# Reading a minibinder interface on a DUF6745 protein

The starting design is a 63-residue minibinder that lays its third strand alongside a strand of its target, a DUF6745 domain-containing protein from Cyanophyceae.

Target: MVRYCGWIFEYQNICLISNRPTSLFFDEENNLHADEKPAIEYADGFKVYSYHGVWIPEKYGSIPSSEWRSHWLLSEQNAELRRVLIQAIGYDKICRELGAIELDSWNEYTLLEIENYTEINPEHPQNYSESMHLLKMTCLSTGFIHFLRVPPDINSAREAITWINWGIDPEEFAVQT

Starting binder: MEEELKKLLDKYGRTYQIKSRNLIVYDEDGEPDIIVMVRGNKDAVRENLEIIIEKIDEVLKAQ

Predicted starting complex, target first:
């Protein structure tokens, strides 16, 4: 149970907080947003971080978005937070920092490979190199780009899509999550 | 569902602002009182309005 400034409700992807905040920050589209600082602060010191309307954890929000690291994308399991990382970092920088090589492409899907990737775990640093395959997907309706990790024995974009969708037709599933 | 939100908030004399991923309910002085943030697509708040309305009602009843 988290300490309250009033009422806090967290359920799946919903955060509801009551009581007046002492400060709020917004982007130019009037979404809750701040960079490197809390978007919402309360009198008791409770803080909420937000990136263009998306509720984000302190581990990202307390760091300037220009300094966000592409490697975080590989360990982040939440699809919306992965989308935030991609949006803030940008596809070009992600490909450079991850050392991605294009293996195959089909429609809005691109299969990328990163060789000799070393998983970074702050609690248990691993000195393990592996090949990692990523499927880049562009949502046709929104233009958002998503990355999903796929098995390294997959070498075509359509095979990657099929694996992710458990056999669902790629034309019927063009969005993340 | 937005009509249901408006009915609830009118009952408590509150105004609000709804965005794709955020909902802010104001107090009588026009200050933010309840802030809701939803992860999801551009319809995230509206797709979750049923549970959001229930929780706002619970909060306002407790006041």
């Amino acid at each position: 149970m988290v300490r309250y400034c009033g009422w806090i409700f967290e359920y799946q992807n919903i955060c509801l907080i009551s009581n007046r905040p002492t400060s709020l920050f917004f982007d130019e589209e009037n979404n809750l947003h701040a960079d490197e600082k809390p978007a919402i602060e309360y009198a008791d010191g409770f803080k909420v971080y937000s990136y263009h309307g998306v509720w984000i954890p302190e581990k990202y929000g307390s760091i300037p978005s220009s300094e966000w690291r592409s490697h975080w994308l590989l360990s982040e399991q939440n699809a919306e937070l992965r989308r935030v990382l991609i949006q803030a970092i940008g596809y070009d920088k992600i490909c450079r920092e991850l050392g991605a090589i294009e293996l195959d492409s089909w429609n809005e899907y691109t299969l990328l490979e990163i060789e000799n990737y070393t998983e970074i775990n702050p609690e248990h640093p691993q000195n393990y190199s592996e090949s990692m395959h990523l499927l880049k997907m562009t949502c046709l309706s929104t233009g958002f780009i998503h990355f999903l990790r796929v098995p390294p024995d997959i070498n075509s974009a359509r095979e990657a899509i099929t694996w992710i969708n458990w056999g669902i037709d790629p034309e019927e599933f063009a969005v993340q999550t | 569902m937005e009509e249901e939100l408006k009915k609830l908030l009118d009952k408590y004399g509150r105004t609000y602002q709804i965005k794709s991923r955020n909902l802010i309910v104001y107090d009588e002085d026009g200050e933010p009182d309840i802030i809701v943030m939803v992860r999801g697509n551009k319809d995230a708040v509206r797709e979750n309005l049923e549970i959001i309305i229930e929780k706002i009602d619970e909060v306002l009843k407790a006041q």

Nothing here is measured in a lab: the structures are predicted, and a model's assessment of the interface decides each effect.

Binder D33, I35, M37 and R39 make backbone hydrogen bonds to target N19, I17, C15 and N13, respectively. On one side of this pairing, binder I35 and M37 reach nonpolar target residues including L24, L32, V48 and W55. On the other, binder I34, V36, V38 and helix 2 cover target F9, Y11, I14 and L16. The binder's loops add polar contacts with target R20, E29 and E80.

Each round makes changes to the binder and is compared with the parent, the best design so far.

## The paired strand and its neighbors

Round 1 makes V36F, and the predicted effect is neutral. The phenylalanine rests on target L16 as the valine did, while binder I34 loses L16 and binder I35 loses target L24. The larger ring finds no new partner, and the parent stays.

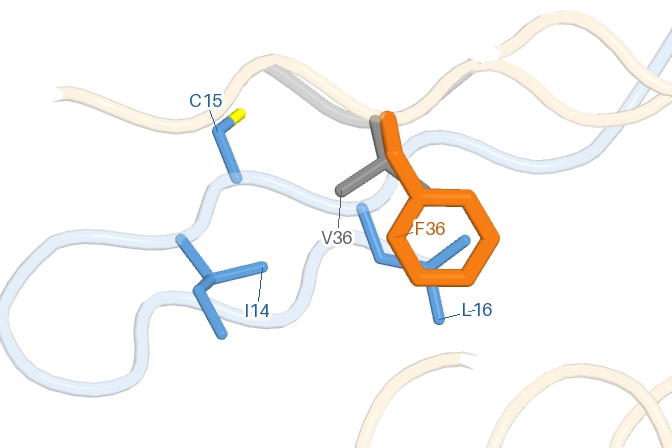
V36F near target I14, C15 and L16, with the old side chain gray, the new one orange and target residues blue. Dashes in these pictures mark polar contacts in a single prediction; the discussion ignores those that don't recur across predictions.

In round 2, D27F/I34E gives a large predicted loss. In the parent, binder D27 forms a salt bridge with target R20, and binder I34 lies against target L16 and S18. The variant cannot be placed reliably. Removing an ion pair or putting a charge beside a leucine could each be costly.

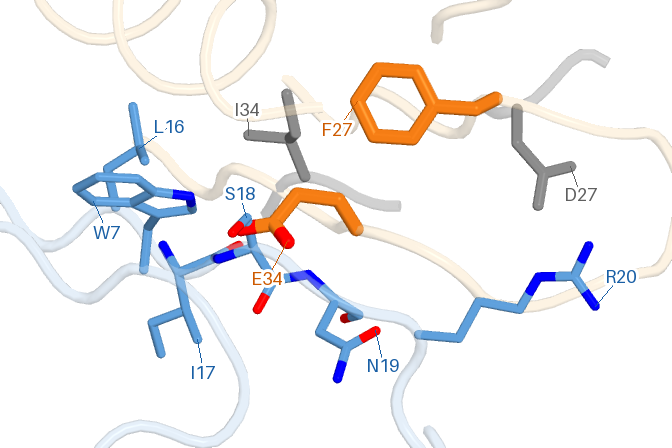
D27F/I34E laid onto the earlier design's pose, near target L16, S18 and R20.

Round 3, K19R/M37P, is predicted to be neutral. Binder residue 19 trades a hydrogen bond to the target E29 backbone for packing against target F26 and N30. The proline keeps a backbone bond to target C15 and touches C15, L32 and W55, but misses V48. Binder R21 loses both its salt bridge to target E80 and its proximity to the like-charged R83, so these shifts may offset one another.

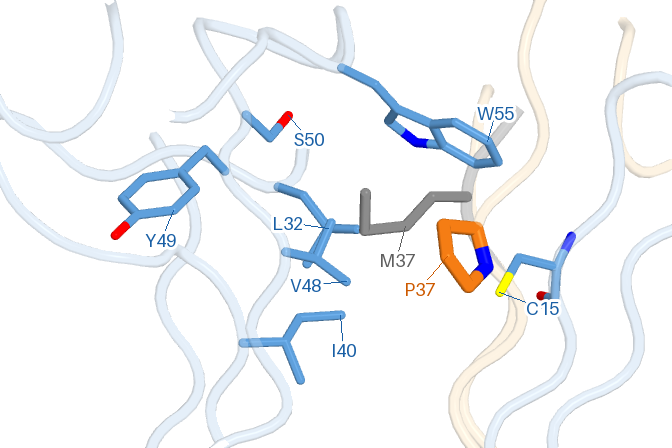
M37P among target C15, L32, V48 and W55.

With I34Y/I56V in round 4, the prediction is essentially unchanged. The tyrosine keeps target S18 but leaves L16, which binder residue 56 only grazes before and after. Binder D33's backbone bond to target N19 also goes, as does binder M37's contact with target L32. This end of the strand seems to tolerate some loosening.

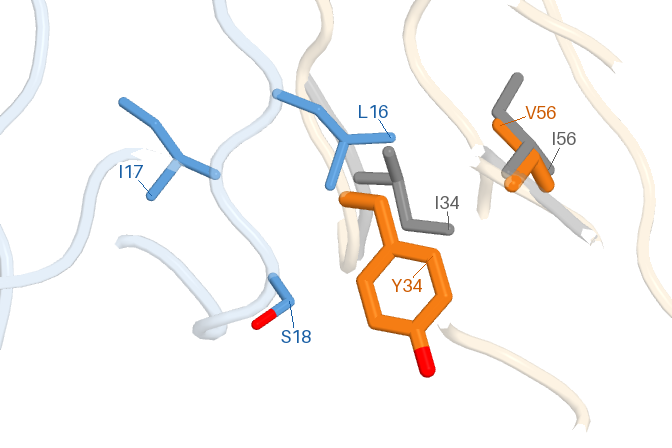
I34Y/I56V beside target L16, I17 and S18.

Round 5 tries E31S/I34L, with neither a predicted gain nor a loss. The short serine nearly loses touch with target R20, and the leucine retains target S18 without L16. Binder P32 picks up target P21. Neither original side chain appears essential.

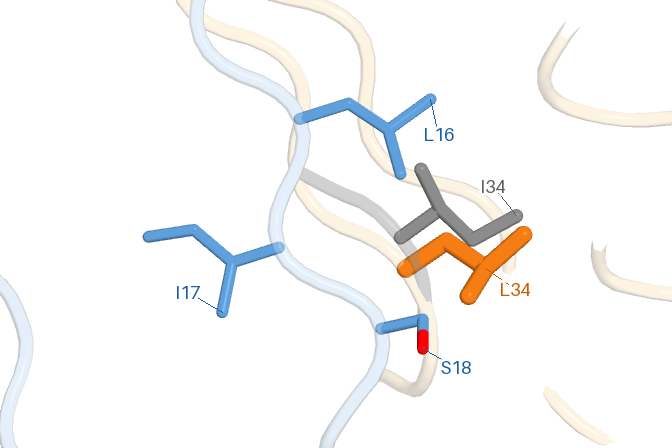
I34L beside target L16, I17 and S18.

For round 6, I35Y/V38L, the predicted effect is negative. In the parent, binder I35 nestles among target P21, L24 and I40, and binder V38 touches target I14. The variant has no dependable pose. Both changes enlarge a β-branched residue well suited to a strand, so crowding is plausible, though neither is tested alone.

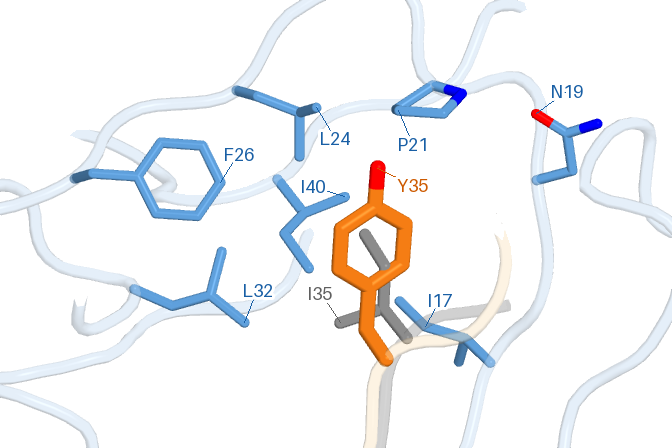
I35Y among target I17, P21, L24 and I40.

Round 7 makes M37I alone and brings a predicted gain. Like the methionine, the isoleucine bonds to the target C15 backbone and packs against target V48 and W55, though it is no longer seen against L32. Binder P32 gains target P21. These contacts hardly explain the gain; a stiffer, strand-favoring side chain may help. M37I enters the parent.

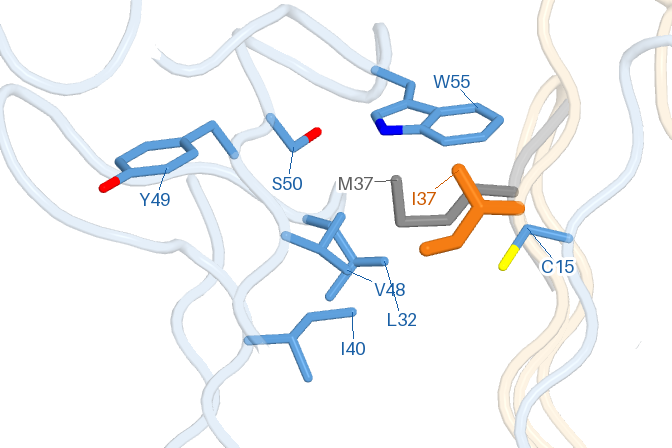
M37I among target C15, L32, V48 and W55.

A large predicted loss follows I34S/I56T in round 8, leaving no trustworthy pose. In the parent, binder I34 covers target L16 and S18, and binder I56 just brushes L16. Making both smaller and polar may expose this nonpolar patch or weaken the binder's own fold.

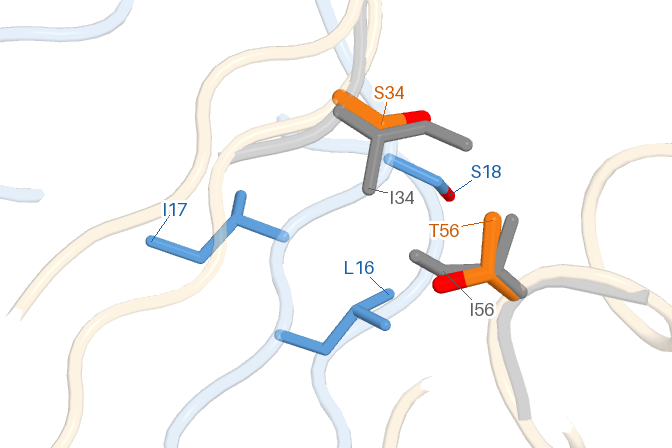
I34S/I56T beside target L16, I17 and S18.

Round 9, I34T/R39Q, has a neutral predicted effect. The threonine keeps target L16 and gives up S18, so binder position 34 can accept a polar residue, perhaps helped here by its branched shape. The glutamine loses the arginine's packing on target N13 and W55 but still hydrogen-bonds to both backbones.

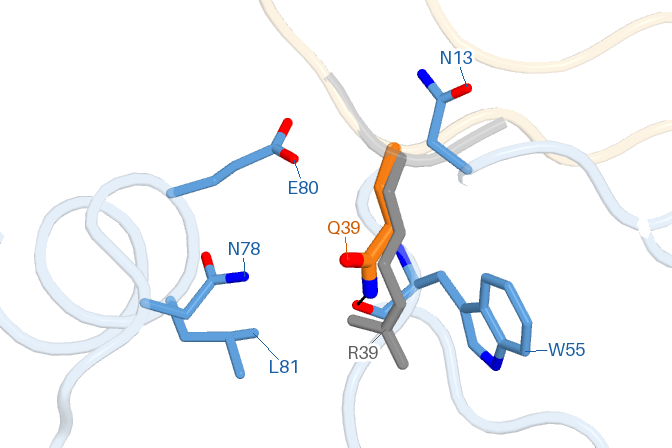
R39Q near target N13, W55 and E80.

In round 10, I37A/G40N produces a large predicted loss, and the pose becomes uncertain. Alanine is probably too short to reach target V48 and W55 as binder I37 does. Binder G40 makes a backbone hydrogen bond to target E80 in the parent, possibly from a conformation that suits glycine best. Either change could be responsible.

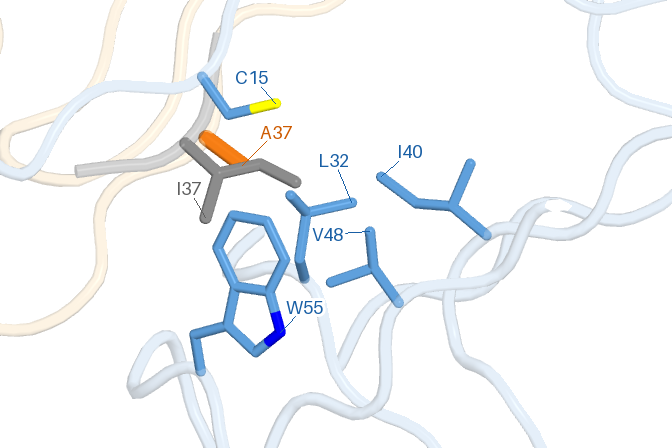
I37A among target C15, L32, V48 and W55.

## The loops and the helix face

Round 11 shortens acidic side chains with E31D/E58D, and the predicted effect is neutral. Binder residue 31 goes from resting on target R20 to scarcely reaching it, while residue 58 has no consistent target partner in either form. As in round 5, the contact from position 31 looks dispensable.

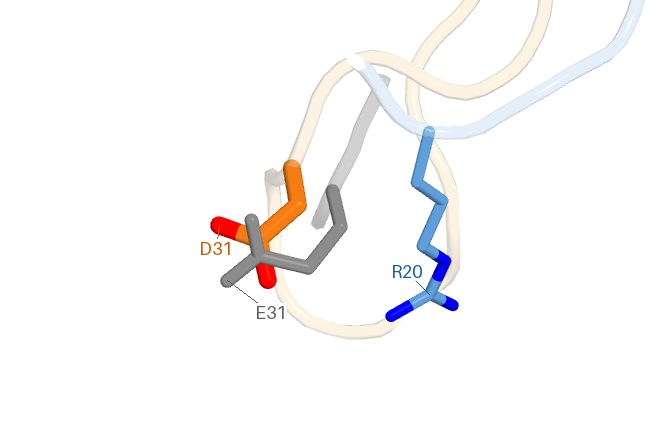
E31D beside target R20.

Q17F/G40A, in round 12, comes out as a predicted loss. The phenylalanine settles against target N30, which the glutamine only skimmed, and binder V38 gains a backbone bond to target W55. However, the alanine lacks the glycine's backbone bond to target E80, and binder P32 leaves target P21. Both replacements of G40 accompany losses, which suggests a preference for glycine without isolating it.

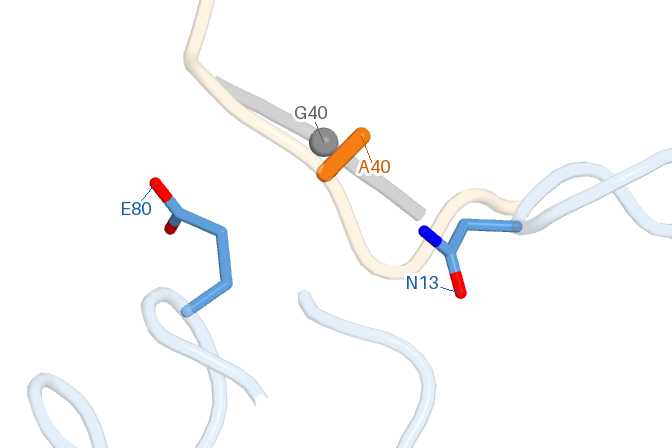
G40A near target N13 and E80.

Round 13 pairs Q17R/I37P, for a large predicted loss and no reliable placement. Binder Q17 has only glancing contact with target F26 and N30, whereas binder I37 joins the strand pairing at target C15. Proline lacks a backbone NH and generally suits strands poorly, yet it was tolerated in round 3. The different parent or the accompanying arginine may therefore matter.

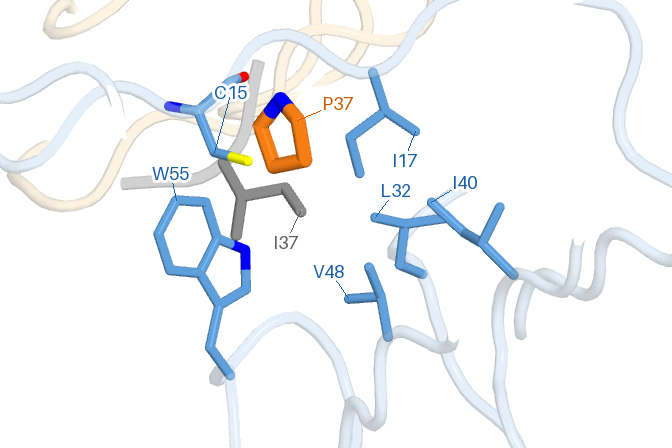
I37P among target C15, I17, V48 and W55.

For K19A/R21Y in round 14, the predicted effect is positive. Binder residue 19 gives up its bond to the target E29 backbone and sits against target N30 and N31. Residue 21 loses its salt bridge to target E80 and its contact with V54, keeps G53, and bonds through its backbone to N31.

Nearby, binder S20 also bonds to target N31, binder N22 bonds to the target N30 backbone, and binder Q17 meets N30. A closer fit of the whole loop seems to outweigh the lost ion pair and some lost packing along the strand. Both changes carry forward.

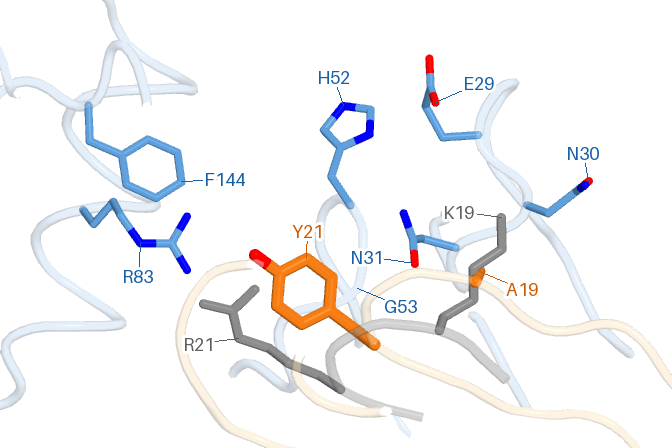
K19A/R21Y near target E29, N30, N31 and G53.

Round 15, Q17M/K55M, yields a predicted gain. Binder M17 keeps target N30 and adds F26. On helix 2, the lysine touched only target F9, but M55 spreads across F9, Y11, I14 and L16, and binder V59 gains F9. A flexible, uncharged side chain plausibly suits this nonpolar surface better than lysine. The credit cannot be divided, and both changes join the parent.

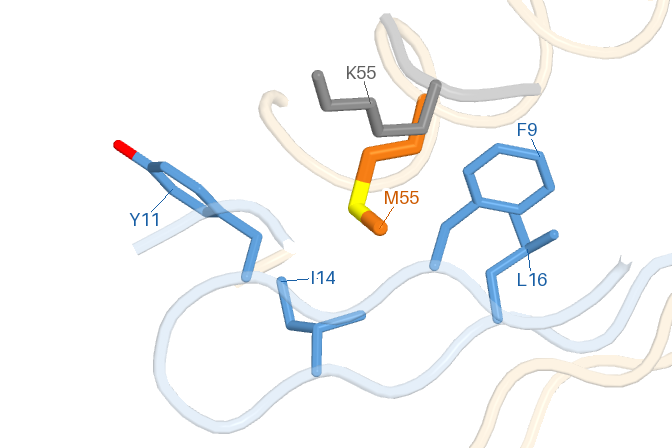
K55M against target F9, Y11, I14 and L16.

## The asparagine loop and the strand's end

Round 16 introduces A19T/R39E, and the predicted effect is strongly negative. The glutamate keeps the backbone bonds to target N13 and adds packing on N13 and W55. The threonine stays against target N30 and bonds to N31, but binder S20, Y21 and N22 lose their bonds to that asparagine pair. The disturbed loop is a likely cause, although a negative charge near target E80 could also contribute.

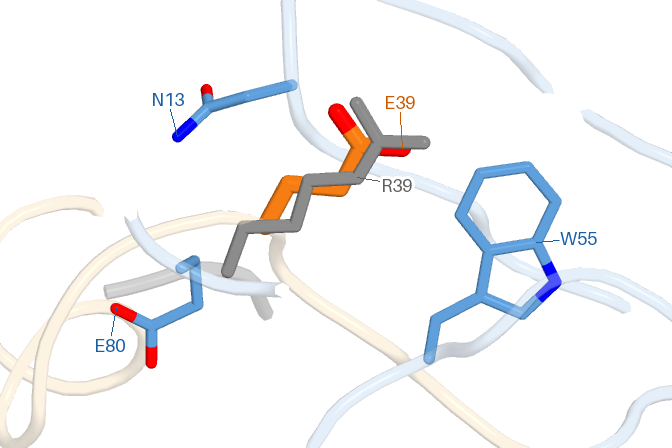
R39E near target N13, W55 and E80.

R39F alone, in round 17, leaves the prediction about level. The backbone bonds to target N13 persist, and the ring adds packing on N13 and W55 without evident benefit. Together with round 9, this suggests that binder position 39 contributes mainly through its backbone.

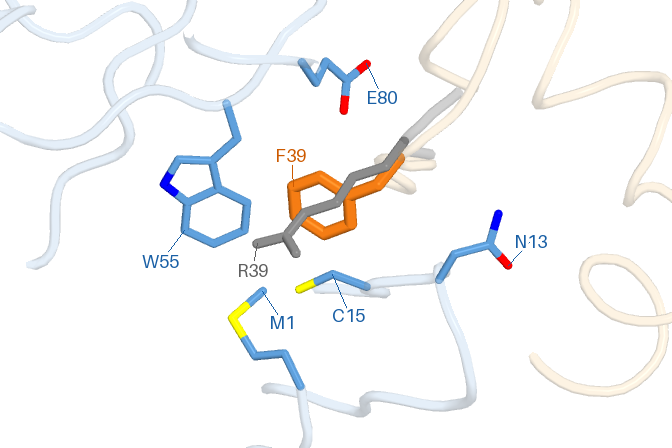
R39F near target N13, C15, W55 and E80.

In round 18, A19K/S20A results in a predicted loss. The restored lysine regains its bond to the target E29 backbone but leaves N31, and binder residue 20 loses its backbone bond to N31. Binder Y21 and N22 also lose their bonds to target N31 and N30, with N22 bonding to target G53 instead. As in round 16, the loss accompanies a breakup of the loop's hydrogen bonds.

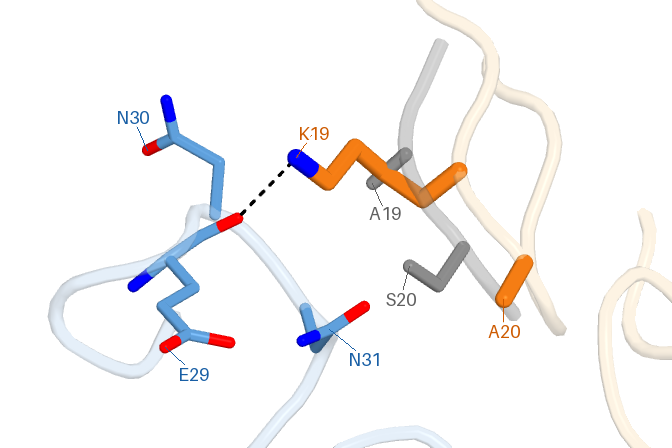
A19K/S20A beside target E29, N30 and N31.

## What the target wants from a binder

The best design comes from round 15 and carries Q17M/K19A/R21Y/M37I/K55M. It is a large predicted gain over the start, with a confidently modelled interface.

Final binder: MEEELKKLLDKYGRTYMIASYNLIVYDEDGEPDIIVIVRGNKDAVRENLEIIIEMIDEVLKAQ

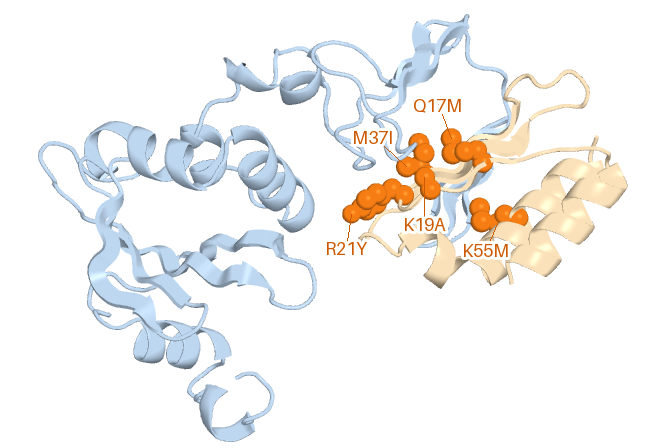
The final complex, with the target pale blue, the binder pale orange and side chains that differ from the start as orange spheres.

The predictions favor a binder strand whose positions 33, 35, 37 and 39 pair with target N19, I17, C15 and N13. Branched, nonpolar side chains suit binder positions 35 to 38, and isoleucine at 37, beside target W55, is the only change with an isolated predicted gain. Methionine at binder 55 suits the target's F9, Y11, I14 and L16 patch, alongside methionine at binder 17 against target F26.

They also favor a small residue at binder 19, followed by S20, Y21 and N22, in a loop that hydrogen-bonds closely to target N30 and N31. Binder positions 31, 34 and 39 allow some variety, and added bulk at 36 or 39 brings no predicted benefit.

The cautions all come from paired changes, so they are less certain. The predictions favor keeping binder G40 and the salt bridge from binder D27 to target R20. They argue against enlarging binder 35 and 38 together, shrinking 37 to alanine, making 34 and 56 both small and polar, placing glutamate at 34 or 39, or pulling the binder loop away from the target's asparagines.